# A nanobody against a bacterial HPt domain

The target is an HPt domain-containing protein from *Thioalkalivibrio sulfidiphilus*. Its site is largely helical, with leucine side chains set among polar and charged groups.

Target sequence: MSQGDEPLVSELAAEDELFHPAIECFIQGLPQIRESLRRAMDSRAWHEVAELIHRLKGAGGGVGYPQVTELAQHIEALLRAGHHDRAHDLLTQMDRLLDRILAGAHLSLSSARTG

Starting nanobody: DVQLVESGGGLVNPGGSLRLSCAASGRTFSNRAMGWFRQAPGKEREFVVAIIYDDIIIDAVSLEGRFTISRDNAKNTVYLQINSLRPEDTAVYYCASGRQRLGLIAEDLEDYDYWGQGTLVTVSS

Co-folded model of the target and the binder:
Amino acid sequence: MSQGDEPLVSELAAEDELFHPAIECFIQGLPQIRESLRRAMDSRAWHEVAELIHRLKGAGGGVGYPQVTELAQHIEALLRAGHHDRAHDLLTQMDRLLDRILAGAHLSLSSARTG
Amino acid sequence: DVQLVESGGGLVNPGGSLRLSCAASGRTFSNRAMGWFRQAPGKEREFVVAIIYDDIIIDAVSLEGRFTISRDNAKNTVYLQINSLRPEDTAVYYCASGRQRLGLIAEDLEDYDYWGQGTLVTVSS
């Protein structure tokens, strides 16, 4: 029933074009963050995973992606408690979420966008 | 005024499956975090699973992934699929609706302001 693959547009993109540079910076960094997360998970480097997730938690809401911050908060709690299999499930959801953000990037950054 | 209505509870055998439904309204469904909680006799109400931001699923670690939530936006309905039922899953199951905002803790009862009256699931031993 979920439509979890639709592009995701920043909630701040329509409010003021002054947010666009910060939104763009966040989006441009996502491919590298996704690759770093994949490598850290593959090597079971959970400390590195937690550091990357903490960065996403801190940045997401500020650029209009509260979904990123909320999911990151739950991942951090699982990692702190040592529940790596459950964190892996949520990390898979995070990667899908970041992919949706990348798919919606042109809509978030378009100054001519209709809303 | 009824805001959330659960259904689908009943008596099931161990190892079985059950699907619960929660009929919501626009006020309790649109742009809301939707969760399932349960309360076994003599115990406190505990978190089972939630769906937030339409498709992010947070479940209770202790339940080992046996509980799955989904939502049907056209029907303003959420579902709880319960698999591999065990006698300890016997409880009243509650649907809940909460505001979606930064700082939402899907597992925290205090973040949910609308609740159904519950549906009883009994797993025979």

Every structure and outcome here comes from calculation, and no affinity has been measured. Numbering runs sequentially along each chain rather than following an antibody scheme.

In the starting model, the binder's CDR2 lays Tyr53, Ile56 and Ile58 against the target's helices, while its Asp55 and Asp59 form salt bridges with target Arg100 and Arg86, respectively. CDR3 meets the target between Pro66 and His74.

## CDR2, CDR3 and the surface around target His74

E107H, in CDR3, causes a large predicted loss against the starting design. Binder Glu107 hydrogen-bonds to target His74, and with histidine in its place the nanobody cannot be positioned reliably. The starting interface may depend on that bond or on the negative charge.

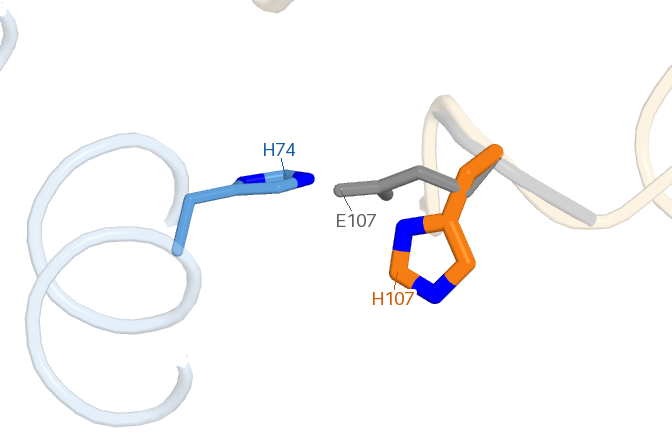
E107H laid onto the earlier design's pose, with the old side chain gray, the new one orange and target His74 blue. These views use one predicted model apiece and draw its polar contacts as dashes; a bond that most other predictions lack is treated as absent in the text.

With I57V and D59T together in CDR2, computed binding goes down. Binder Ile57 bonds to target Gln93 through its backbone, which valine could also do, whereas threonine cannot replace the charge that Asp59 offers target Arg86. The salt bridge is the likelier cause, but the substitutions are not separated and the mutant's placement is uncertain.

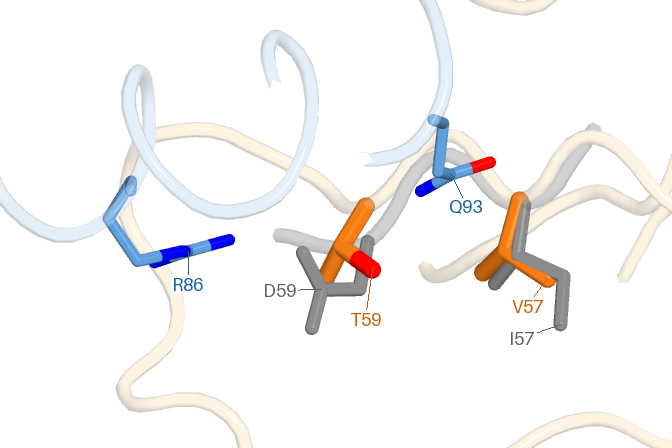
I57V and D59T with target Arg86 and Gln93.

A106S, in CDR3, is strongly disfavored by the calculation. Binder Ala106 only grazes target His74, and the serine mutant yields no dependable complex. The contacts do not explain why an added hydroxyl costs so much.

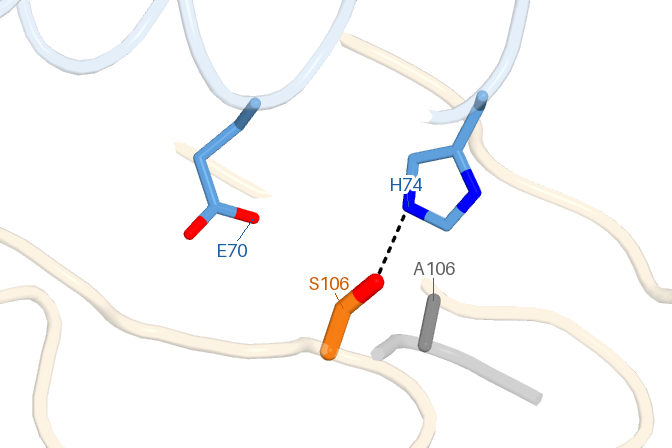
A106S with target Glu70 and His74.

The CDR2 mutant I58L underperforms in silico. Binder Ile58 rests against target His74 and Leu90, while the leucine version has no well-defined placement. Both side chains are hydrophobic and equal in size, so the position of the branch probably matters.

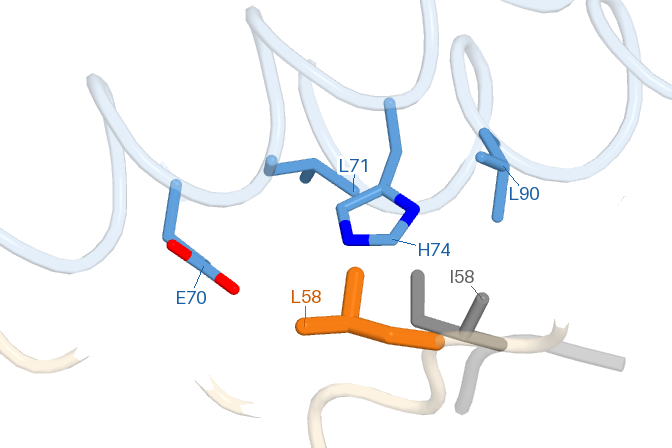
I58L with target Glu70, Leu71, His74 and Leu90.

I58A, at the same position, sends computed binding sharply down. No reliable arrangement emerges, but a lone methyl group is unlikely to span target His74 and Leu90 as isoleucine does. Together with the milder leucine result, this suggests a need for both bulk and shape.

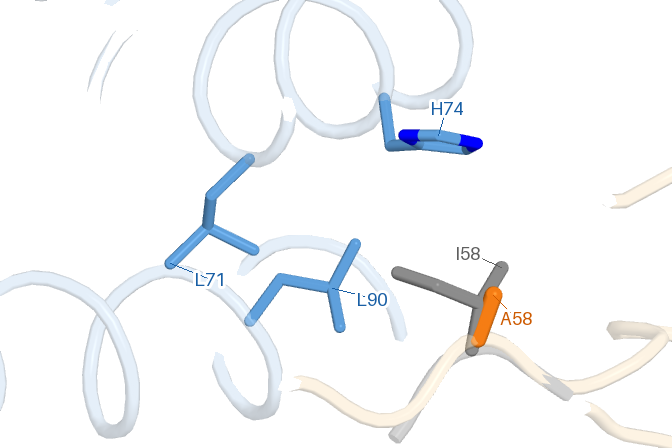
I58A laid onto the earlier design's pose, with target Leu71, His74 and Leu90.

Combining D55S in CDR2 with E107H gives a large predicted loss. The binder gives up the carboxylates that meet target Arg100 and His74, and its new contacts are uncertain. Since E107H alone is already very costly, this mutant says little about serine at position 55.

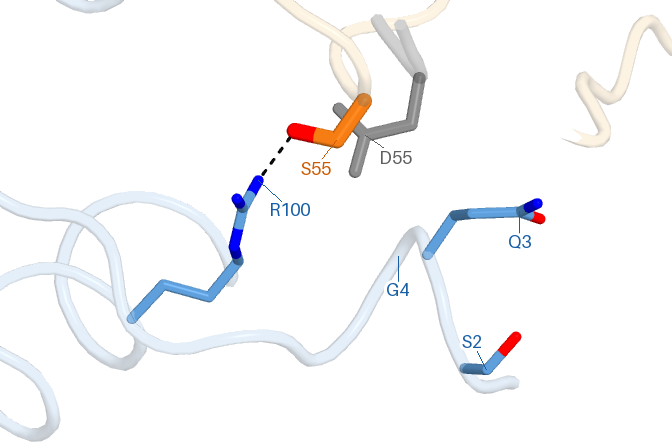
D55S with target Ser2, Gln3, Gly4 and Arg100.

## The helix bearing target Glu70

The mutant carrying Y53R in CDR2 and A106V in CDR3 underperforms by a wide margin in silico. Binder Tyr53 covers target Pro66, Gln67 and Glu70, whereas Ala106 hardly reaches the target. Arginine may be a poor substitute for the flat ring, or valine may crowd CDR3, but the model is too uncertain to distinguish these explanations.

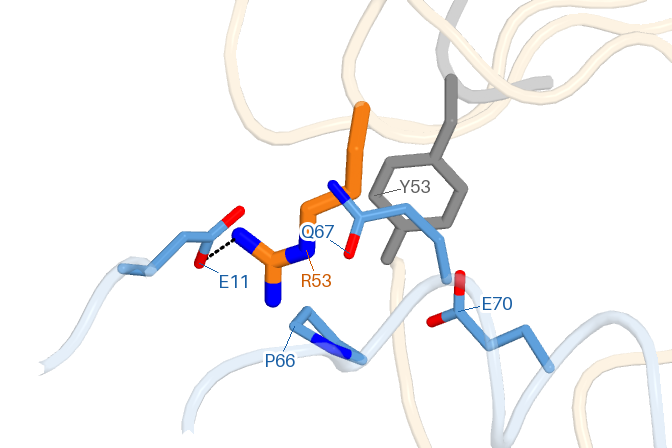
Y53R with target Glu11, Pro66, Gln67 and Glu70.

D59P in CDR2 and G98R in CDR3 together give a large predicted gain over the starting design, making this the best design so far. Binder Pro59 trades the salt bridge with target Arg86 for nonpolar contact with Leu90. Binder Arg98 forms a salt bridge with target Glu70, where glycine had no consistent partner.

The surroundings also shift. Binder Ile52, Ile56 and Val61 gain contacts with target Glu70, Leu97 and Leu78, respectively. Binder Ile58 loses target Leu90, and the backbones of binder Gly103 and Leu104 stop bonding to Glu70. The new charge pair and a stiffer CDR2 could both contribute, and neither substitution can take sole credit.

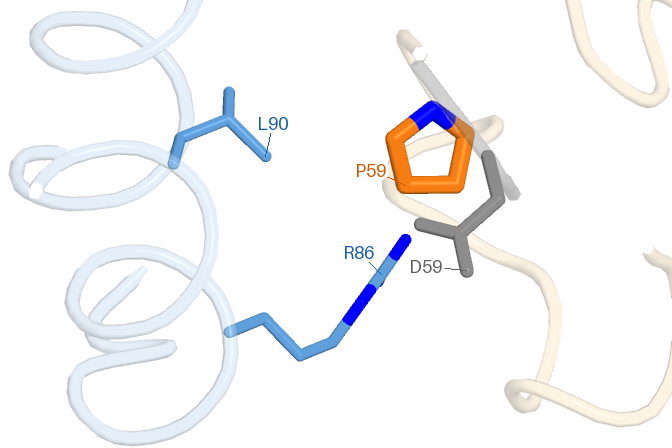
D59P with target Arg86 and Leu90.

Adding I105H in CDR3 leaves computed binding about level, and the substitution is not kept. Binder Ile105 skims target Glu70, Gln73 and His74, and histidine skims just the first two. Such marginal contact may explain the tolerance for different chemistry.

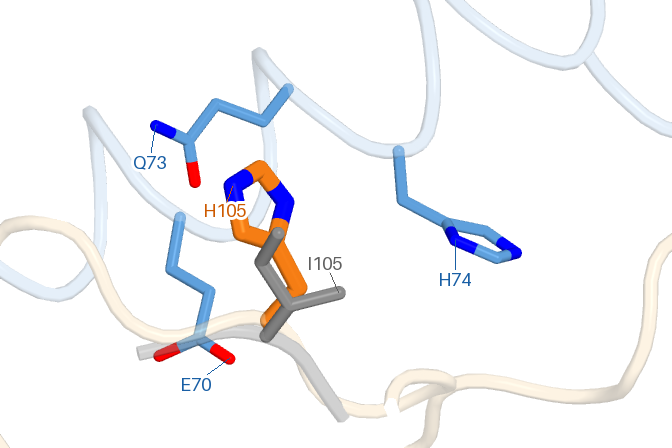
I105H with target Glu70, Gln73 and His74.

Y53W paired with E107H outperforms the best design so far in silico, and both are carried forward. Binder Trp53 preserves the ring contact with target Pro66 and Gln67 and adds a hydrogen bond to Glu70, for which its indole NH is a suitable donor. Binder Ile58 also regains target Leu90.

By this stage binder Glu107 merely rests against target His74, and His107 makes still less contact. The earlier hydrogen bond is already absent, which may be why histidine is now tolerated. Tryptophan is a plausible source of the gain, although it is not tested alone.

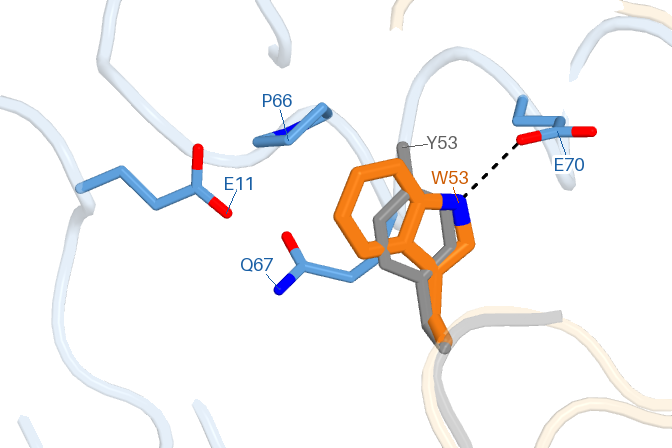
Y53W with target Glu11, Pro66, Gln67 and Glu70.

Computed binding falls steeply with M34T in CDR1 and R98G in CDR3. Glycine removes the side chain that pairs with target Glu70, and the complex becomes poorly defined. This fits an important role for binder Arg98, but replacing Met34, which has no lasting target contact, could also disturb the nanobody's fold.

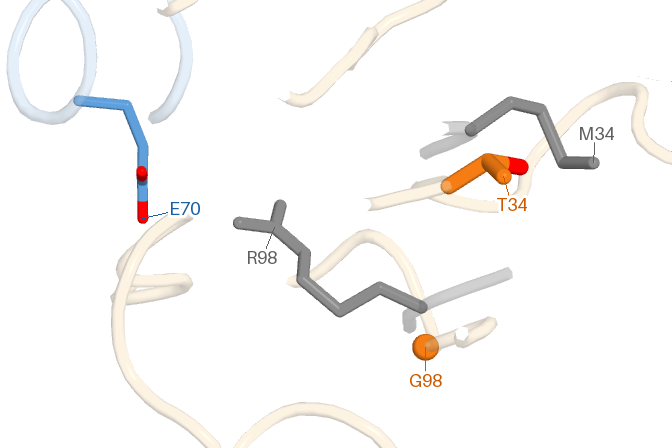
R98G and M34T with target Glu70.

The calculation heavily disfavors I58V in CDR2 combined with L104Q in CDR3. Binder Val58 keeps target His74 but no longer reaches Leu90, while position 104 stays peripheral. Binder Pro59 picks up target Arg86, yet Asp55 loses its bridge to target Arg100 and Ile56 loses target Leu97. The shorter valine may loosen CDR2, though a role for glutamine cannot be excluded.

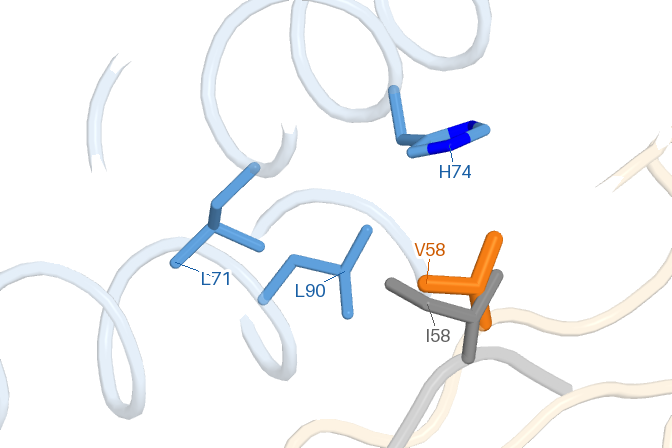
I58V with target Leu71, His74 and Leu90.

H107K brings a predicted loss. Like the histidine it replaces, binder Lys107 only brushes target His74, and framework Val61 gains contact with target Arg86. These contacts do not account for the decline.

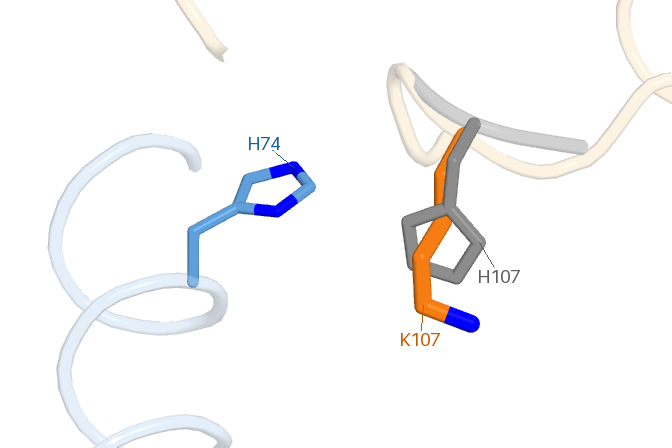
H107K with target His74.

## CDR2 from target Glu70 to Arg100

D55Y with R98D greatly underperforms in silico. Both substitutions remove a salt-bridging charge, the one facing target Arg100 and the other facing Glu70, and the mutant has no trustworthy placement. Binder Asp98 might repel Glu70 and Tyr55 might be too bulky, but their effects cannot be separated.

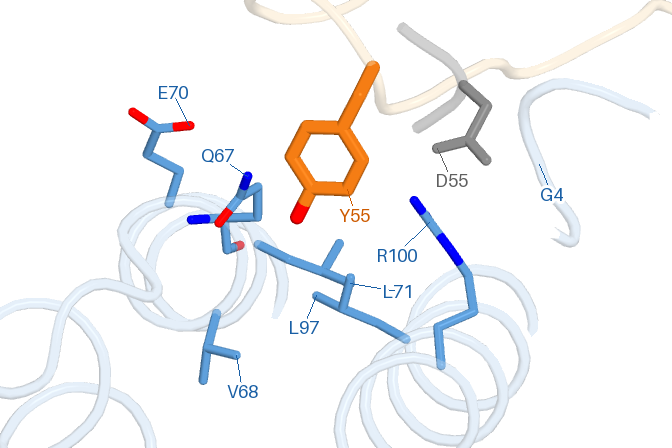
D55Y with nearby target residues, including Gly4, Gln67, Leu71, Leu97 and Arg100.

For I52A in CDR2, the result is a large predicted loss. Binder Ile52 lies against target Glu70, and the alanine mutant cannot be placed with confidence. The larger side chain may support the region where binder Trp53 and Arg98 meet that glutamate, or help shape CDR2.

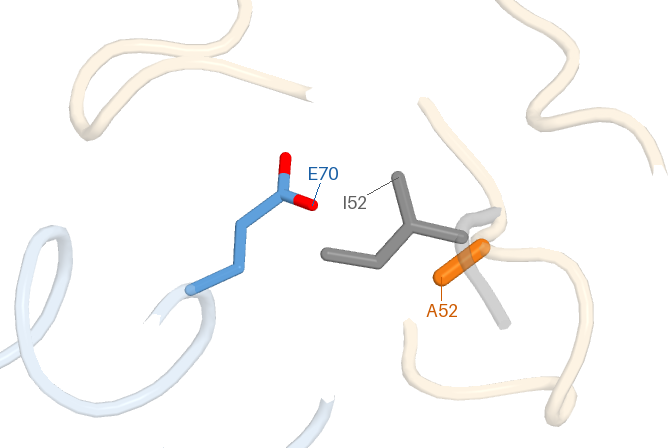
I52A laid onto the earlier design's pose, with target Glu70.

The adjacent substitutions D55G and I56L lower computed binding sharply. Binder Gly55 loses the bridge to target Arg100 and makes only faint contact with Gln93. Binder Leu56 keeps target Leu71 but exchanges Leu97 for polar Gln67. A more flexible loop, a poorer hydrophobic fit or both could be responsible.

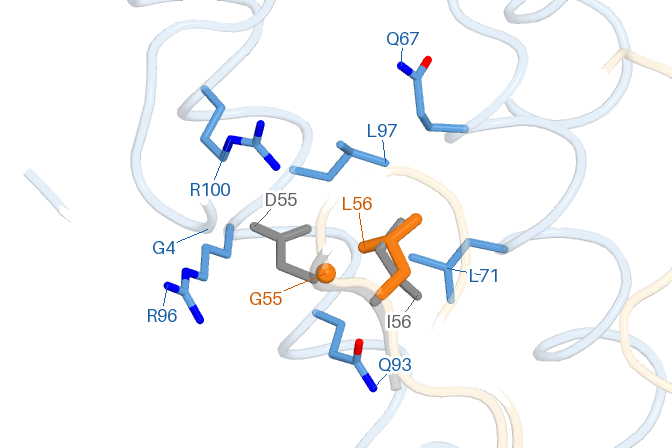
I56L and D55G with target residues including Gln67, Leu71, Gln93, Leu97 and Arg100.

D55S alone is favored by the calculation and joins the best design so far. Binder Ser55 replaces the salt bridge to target Arg100 with a hydrogen bond. A small neutral hydroxyl may engage the arginine while being cheaper to strip of water than a carboxylate. The earlier loss with D55S and E107H thus plausibly reflects the histidine or the different background.

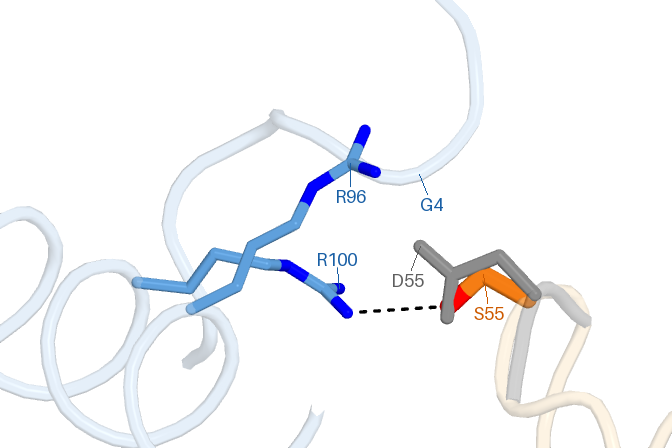
D55S with target Gly4, Arg96 and Arg100.

I56T in CDR2 together with L102I in CDR3 is strongly disfavored by the calculation. Binder Thr56 retains target Leu71 but loses Leu97, and binder Ile102 retains target Pro66 but loses Thr69. A new salt bridge from binder Asp54 to target Arg100 does not compensate. Reduced packing at either position could explain the loss.

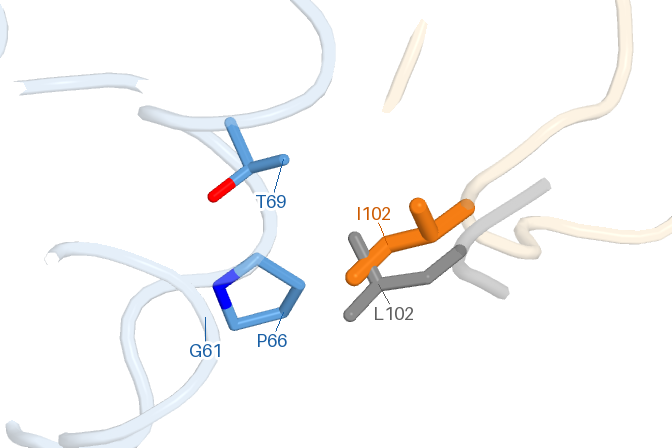
L102I with target Gly61, Pro66 and Thr69.

## The whole interface

The best design overall carries Y53W, D55S, D59P, G98R and E107H. It far outperforms the starting nanobody in silico, and its interface is predicted with confidence.

Final nanobody: DVQLVESGGGLVNPGGSLRLSCAASGRTFSNRAMGWFRQAPGKEREFVVAIIWDSIIIPAVSLEGRFTISRDNAKNTVYLQINSLRPEDTAVYYCASRRQRLGLIAHDLEDYDYWGQGTLVTVSS

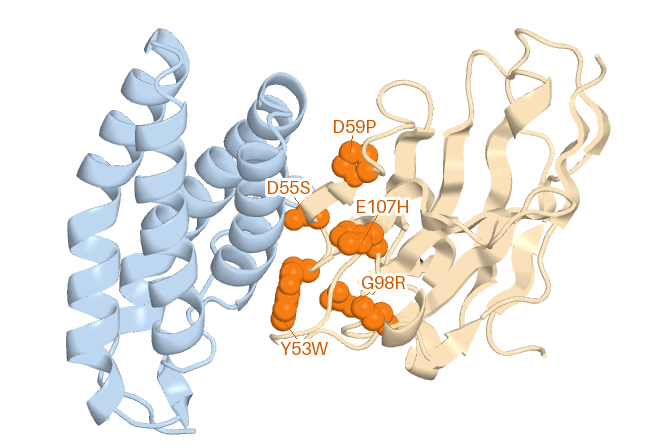
The final complex, with the target pale blue, the binder pale orange and side chains that differ from the start as orange spheres.

The predictions favor a closely fitted, hydrophobic CDR2, with isoleucine at binder position 56 against target Leu71 and Leu97, and at 58 against target His74 and Leu90. Around target Glu70, they favor a binder that offers bulk from Ile52, a hydrogen-bonding ring from Trp53 and positive charge from Arg98. The evidence for Trp53 and Arg98, as for Pro59, comes from paired substitutions.

At target Arg100, the calculation prefers a small polar serine at binder position 55. Binder Leu102 covers target Pro66 and Thr69, and backbone hydrogen bonds link binder Ile57 and Val61 to target Gln93 and Arg86. Binder Glu64 also contacts that arginine.

The predictions argue against shrinking binder Ile52, shrinking or rebranching Ile58, and placing lysine at 107 or, in the starting background, serine at 106. Paired substitutions also caution against replacing Ile56 or Leu102, putting glycine or tyrosine at 55, and removing or reversing the charge at 98.